# Side chains at the interface of a minibinder and a RelE/ParE toxin

The target is a RelE/ParE family toxin from a type II toxin-antitoxin system of Micrococcales, and the sequence shown may be one domain of it.

Target sequence: MTSEHAEHPEAGAELFAAAERLEEAQPGLGHALFAAVREAISAIERYPDAWPPLTGWEREPVVRAKGTTRFPFRVIYVVNEGVPVILAYAHERQRPGYWRRRYDGILGR

The site spans a helical surface, where hydrophobic and charged side chains lie together, and a loop near the N-terminus. Facing it is a 72-residue minibinder.

Starting design: MSDEEIIELLEKYPGLRREAKSILDNAKRLFKESLKKGRKPESVLKLIETFLIEVFGVPEEVVKAIIERLKE

Here is the predicted structure of the unmutated complex.
Amino acid sequence: MTSEHAEHPEAGAELFAAAERLEEAQPGLGHALFAAVREAISAIERYPDAWPPLTGWEREPVVRAKGTTRFPFRVIYVVNEGVPVILAYAHERQRPGYWRRRYDGILGR
Amino acid sequence: MSDEEIIELLEKYPGLRREAKSILDNAKRLFKESLKKGRKPESVLKLIETFLIEVFGVPEEVVKAIIERLKE
Repeated sequence: MTSEHAEHPEAGAELFAAAERLEEAQPGLGHALFAAVREAISAIERYPDAWPPLTGWEREPVVRAKGTTRFPFRVIYVVNEGVPVILAYAHERQRPGYWRRRYDGILGR
Repeated sequence: MSDEEIIELLEKYPGLRREAKSILDNAKRLFKESLKKGRKPESVLKLIETFLIEVFGVPEEVVKAIIERLKE
């Protein structure tokens, strides 16, 4: 039907903060980050199972990542009840798995 | 337009229904937090507009309603 996704509140907040920092560095870059994220989200919504599982994360449901163009971010997500749920917009320099509590929270654990 | 009316508008879009209240609440929080950092309101509102459109796919007419609500 309509494409959709959900996201953890901390994910949206961190993305917006990253966009704010980019705007400070150069006006327009934060807006461009959102556009790049939109492309990644659209790809995830269209083909939720097509993107690589995270290496070393061996729990079900599988956590997957889709990289953005232009910016060093990956959209970290899980498919829950048929809907992609974004756990993080992870900058490549972030500590691996920093979003782990978000995963546990979605599963009710 | 009131918060309730905006939420009802968002809920009319199947892809946004589950997240409708969260979208509005997050927009309010982001605006408030950015102003606390000393950001210019005009610039923050424009960035929130793009955020709502690109990340959540909020229709532009509803985005405009949200932006006006954030202004007061």

At the start, the binder's helix 3 lays Leu47 and Phe51 against target Phe16 and Phe34. Binder Lys37, in helix 2, forms a salt bridge with target Glu20, and Arg39 in the following loop pairs with target Glu20 and Glu24.

All structures and binding outcomes here come from computation, not from measurement. Each variant is made from the working design, the best so far, and compared with it.

## Helix 3 and the target's aromatic patch

What happens when helix 3 takes the conservative substitutions L47I, V55T and F56M? Computed binding goes down sharply, and the starting design stays. Binder Leu47 had nestled among target Phe16, Ala19, Glu20, Glu23, His31 and Phe34, while Val55 made a backbone hydrogen bond to target His5 and Phe56 lay against target Glu7. The variant cannot be placed reliably on the target, so there are no new contacts to explain the drop.

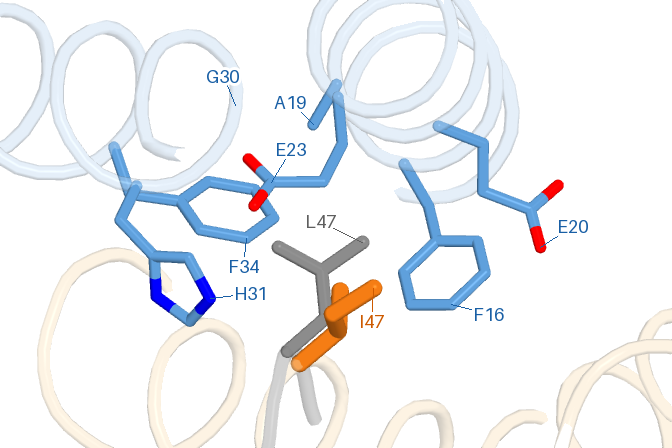
L47I is shown near target Phe16, His31 and Phe34, with the old side chain gray, the new one orange and target residues blue. These views use one predicted model apiece and draw its polar contacts as dashes; a bond that most other predictions lack is treated as absent in the text.

How does the binder fare with R29Y in helix 2 and F51Y and F56M in helix 3? It is a better predicted binder and becomes the working design. Binder Tyr51 keeps a ring against target Phe16 and Phe34, and its hydroxyl adds a hydrogen bond to target Glu7. Binder Val55 gains packing with target Leu15, Phe34 and Val37, whereas Tyr29 and Met56 only graze the target. The new bond is a plausible cause, though this variant does not isolate it.

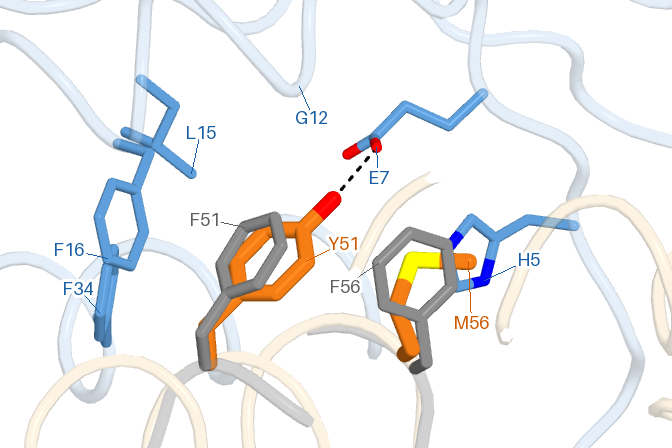
F51Y and F56M are shown with target His5, Glu7, Phe16 and Phe34.

## Helix 2 and the target's N-terminal loop

What follows from G15A together with Y29R, which restores the original arginine? Computed binding goes up, and both substitutions are carried forward. Binder Ala15 rests against target Glu4, which glycine hardly reached, and position 29 gives up its faint touch on target Ala13. Alanine also favors a helix more than glycine does, but its share cannot be separated from that of the arginine.

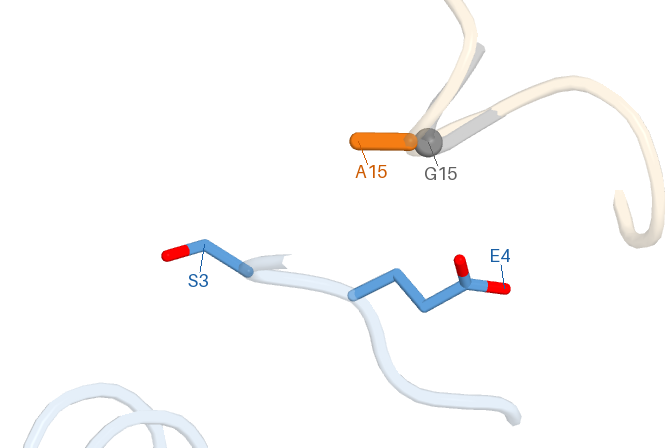
G15A is shown beside target Ser3 and Glu4.

## The center of the interface and its flanks

What does L47K do, in a helix 3 position close to target glutamates? The variant is expected to be a much weaker binder, so leucine stays. Lysine still lies along target Phe16, Glu20 and Glu23, but forms no salt bridge and loses Ala19, His31 and Phe34. Binder Glu54 also loses its packing with target Phe34. The position appears to need a branched hydrophobic side chain despite the acids nearby.

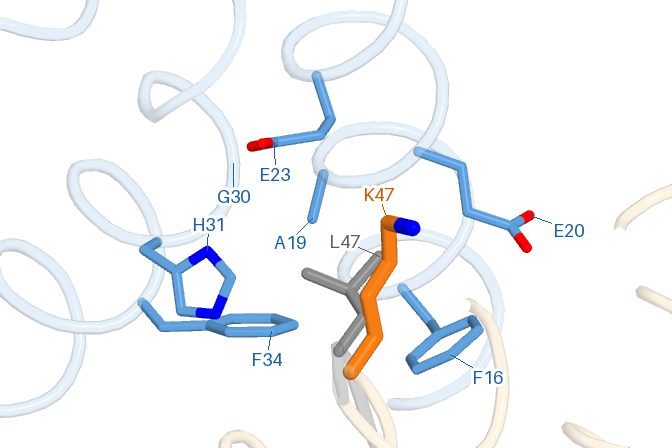
L47K is shown among target Phe16, Glu20, Glu23 and Phe34.

How does Y51M, which trades a ring for a flexible chain, compare? It gives a far poorer predicted binder and is dropped. Methionine touches target Gly12, Phe16 and Phe34 but lacks tyrosine's hydrogen bond to target Glu7. Hydrophobic contact alone seems a poor replacement.

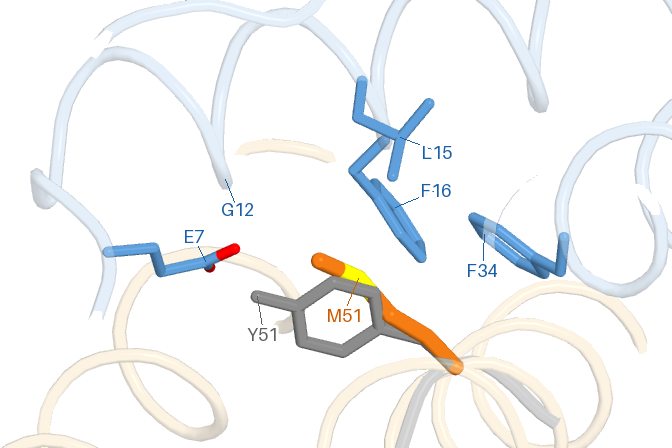
Y51M is shown with target Glu7, Gly12, Phe16 and Phe34.

What is the effect of A15S, R18I and K37F along helix 2? Computed binding goes down, and none is kept. Binder Ser15 meets target Glu4 as alanine did, and position 18 stays marginal. Binder Phe37 finds no lasting contact to replace lysine's salt bridge with target Glu20. That loss is a likely contributor, although serine may also make the helix less stable.

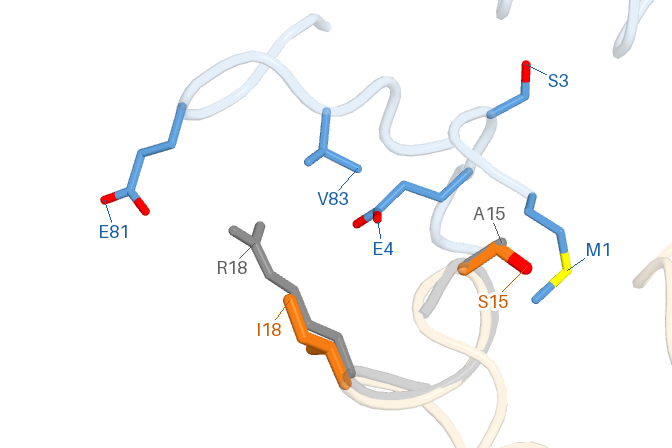
A15S and R18I are shown near target Ser3, Glu4, Glu81 and Val83.

What if R39H in the loop accompanies Y51W in helix 3? This variant is a much poorer predicted binder and is set aside. Binder His39 hydrogen-bonds to target Glu24 in place of arginine's salt bridges to Glu20 and Glu24. Binder Trp51 covers target Phe16 and Phe34 without bonding to Glu7, and binder Met56 loses the packing it has by now made with that glutamate. Either substitution could contribute.

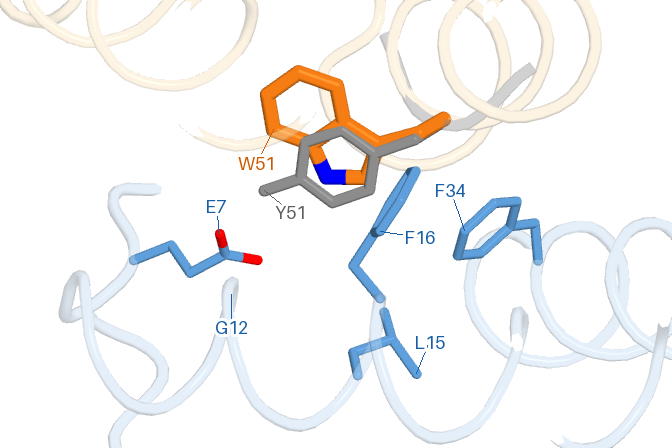
Y51W is shown with target Glu7, Phe16 and Phe34.

And what of Y51H alone, with its smaller polar ring? Computed binding goes down steeply, so tyrosine remains. Histidine also contacts target Phe16 and Phe34 and misses the bond to Glu7. Phenylalanine, methionine, tryptophan and histidine all lack that bond, which suggests that the reach of tyrosine's hydroxyl is what suits this position.

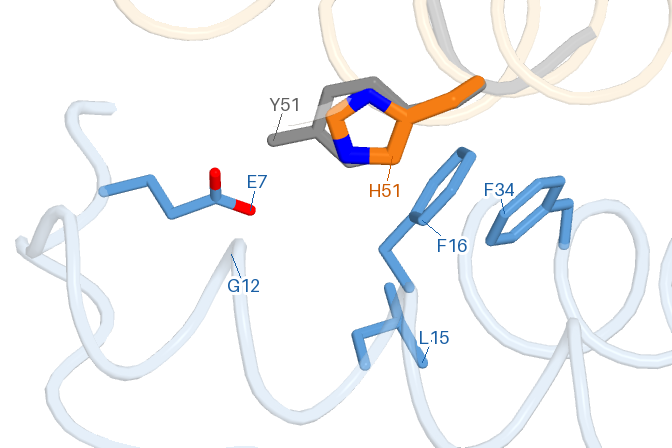
Y51H is shown with target Glu7, Leu15, Phe16 and Phe34.

## The middle of helix 2

What does N26Q, which lengthens a side chain by one methylene, do? The variant is expected to be a stronger binder and becomes the working design. Binder Asn26 only brushed target Pro9, while Gln26 hydrogen-bonds to its backbone. The extra length probably brings the amide within reach of the proline's carbonyl.

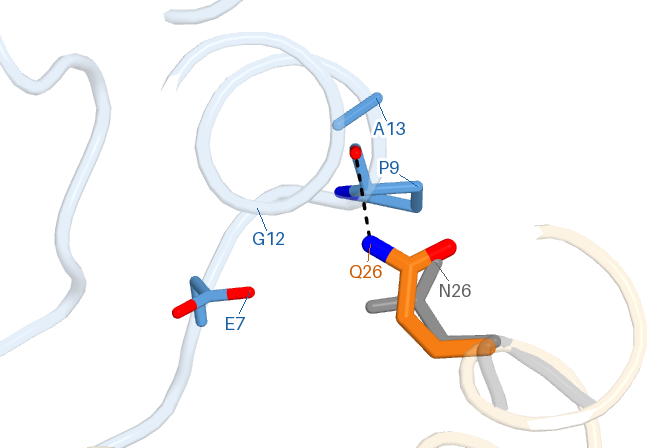
N26Q is shown near target Glu7, Pro9 and Ala13.

How do R29M and L30W in helix 2 work out alongside E54W in helix 3? Together they make a poorer predicted binder and are not kept. Binder Met29 has no steady partner, and Trp30 adds target Gly12 and Ala13 to leucine's contact with Phe16. Binder Trp54 adds target Ala35 but gives up glutamate's salt bridge to Arg38, and binder Tyr51 comes away from target Phe16. The added bulk may cost more than it supplies.

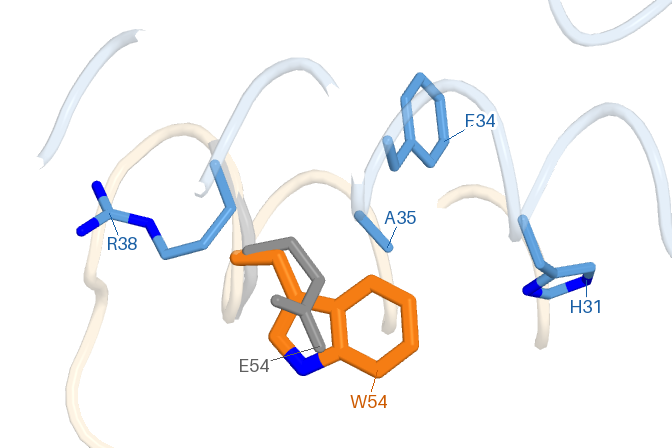
E54W is shown with target Phe34, Ala35 and Arg38.

## The binder's loop and the polar rim

What comes of R39Q in the loop with T50A and M56K in helix 3? Computed binding is about the same, and the working design stands. Binder Gln39 replaces the salt bridges with a hydrogen bond to target Glu24, and Ala50 keeps target Phe34 but loses threonine's bond to His31. Binder Lys56 forms a salt bridge with target Glu7, where methionine only packed. These changes may each be small, or they may cancel.

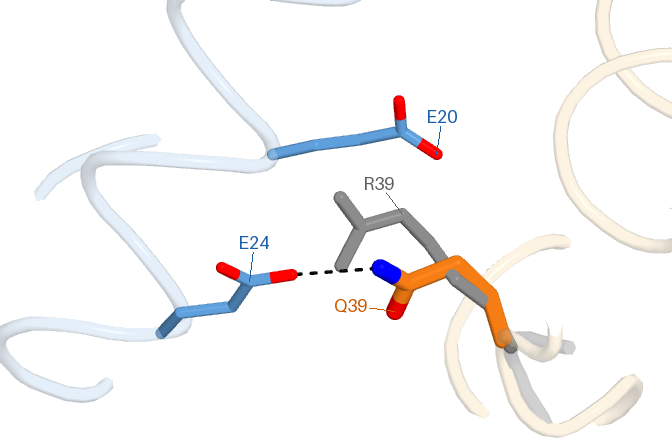
R39Q is shown facing target Glu20 and Glu24.

What about R39K alone, which preserves the charge? Predicted binding hardly moves, and arginine is retained. Lysine keeps the salt bridge to target Glu24 and loses Glu20, so bridging both glutamates from this position seems unnecessary.

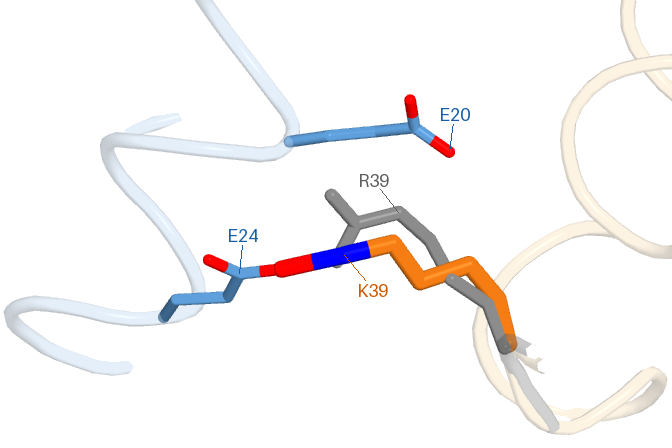
R39K is shown facing target Glu20 and Glu24.

## Along the face of helix 3

How does the binder respond to K46Q, L47I and V55F? It is expected to be a far weaker binder, and the substitutions are discarded. Binder Gln46 loses a faint touch on target His31, and Ile47 holds only target Phe16, Glu20 and Phe34 of leucine's partners. Binder Phe55 extends to target Arg38 and Ile41 but loses the backbone bond to His5. Binder Glu19, Glu54 and Met56 also lose packing, so the altered shapes may shift how the binder sits.

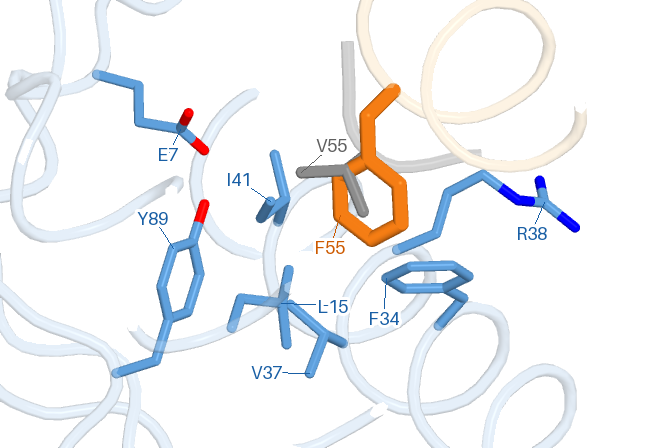
V55F is shown among target Leu15, Phe34, Val37, Arg38 and Ile41.

What results from combining R29V in helix 2 with L47K and E54W? Computed binding goes down a long way, leaving the working design in place. Binder Val29 makes no lasting contact, and Lys47 again loses target Ala19, His31 and Phe34. Binder Trp54 reaches target His31 but forfeits the salt bridge to Arg38, while binder Thr50 loses its hydrogen bond. L47K caused a large drop alone and could account for much of this one.

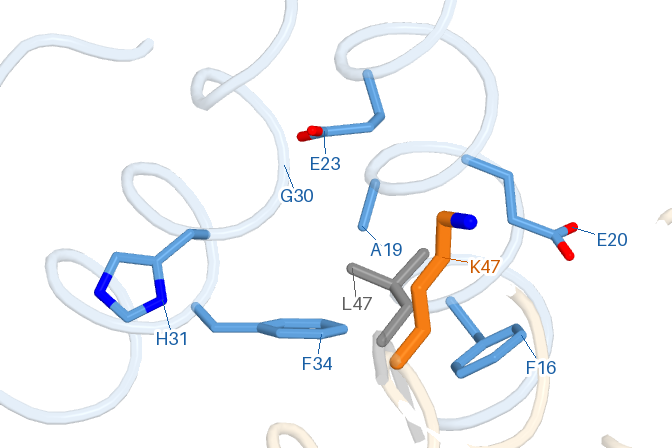
L47K is shown with target Phe16, Ala19, His31 and Phe34.

What do the tyrosines of I48Y and V55Y bring? The result is a much poorer predicted binder, and neither is adopted. Binder Tyr48 touches target Phe16 as isoleucine did. Binder Tyr55 hydrogen-bonds to target Glu7 and Tyr89 and packs broadly, but loses His5 and Phe34. Binder Tyr51 no longer bonds to target Glu7, perhaps because the new tyrosine competes for it.

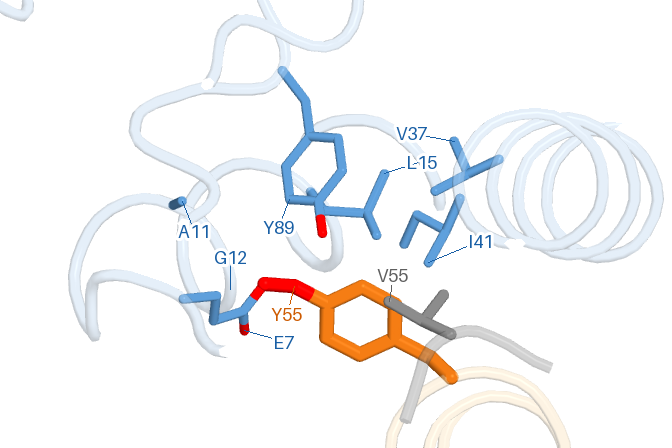
V55Y is shown with target Glu7, Leu15, Val37 and Tyr89.

Where do T50D and V55L leave the binder? It is expected to be a weaker binder, so threonine and valine stay. Binder Asp50 preserves the contacts with target His31 and Phe34, and Leu55 keeps valine's partners while adding target Tyr89. Binder Leu47 loses target Glu23, but binder Gln26, Leu30 and Glu54 gain contacts. These changes do not clearly explain the decline.

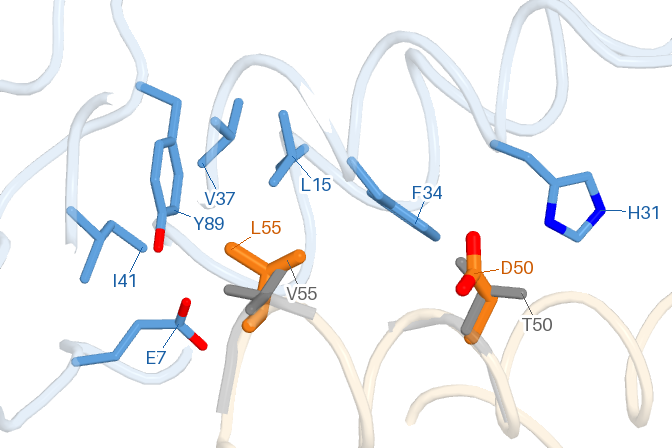
V55L and T50D are shown with target Leu15, His31, Phe34 and Tyr89.

## The whole interface

The best design overall carries G15A, N26Q, F51Y and F56M, with position 29 back at arginine. It is a far better predicted binder than the starting design, and its interface is modelled with confidence.

Final design: MSDEEIIELLEKYPALRREAKSILDQAKRLFKESLKKGRKPESVLKLIETYLIEVMGVPEEVVKAIIERLKE

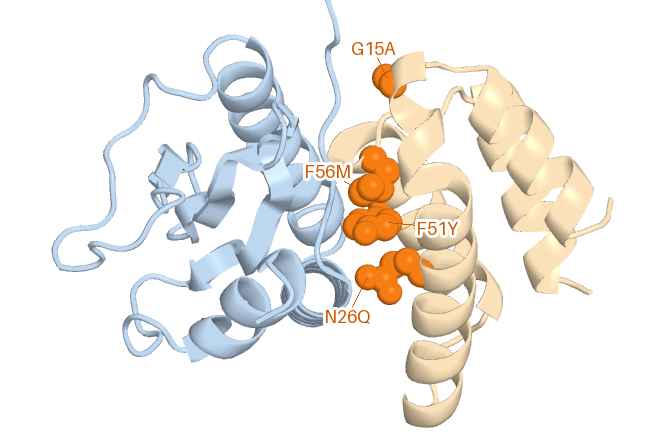
The final complex is shown with the target pale blue, the binder pale orange and the side chains that differ from the start as orange spheres.

The predictions favor a binder whose helix 3 covers target Phe16 and Phe34, with leucine at position 47 and a tyrosine at 51 that also bonds to target Glu7. In helix 2 they favor glutamine at 26, reaching the backbone of target Pro9. Single substitutions support each of these choices.

Evidence from combined substitutions is less direct. It favors a compact valine at binder position 55, alanine at 15, and Lys37 and Glu54 as charge partners for target Glu20 and Arg38. Binder position 39 accepts lysine as well as arginine, and positions 50 and 56 appear to allow some variation.

The predictions argue against lysine at binder position 47 and against replacing Tyr51. Less certainly, they also disfavor isoleucine at 47, larger side chains at 55 and tryptophan at 54. On this target, extra bulk that adds contacts while disturbing existing ones tends to lower computed binding.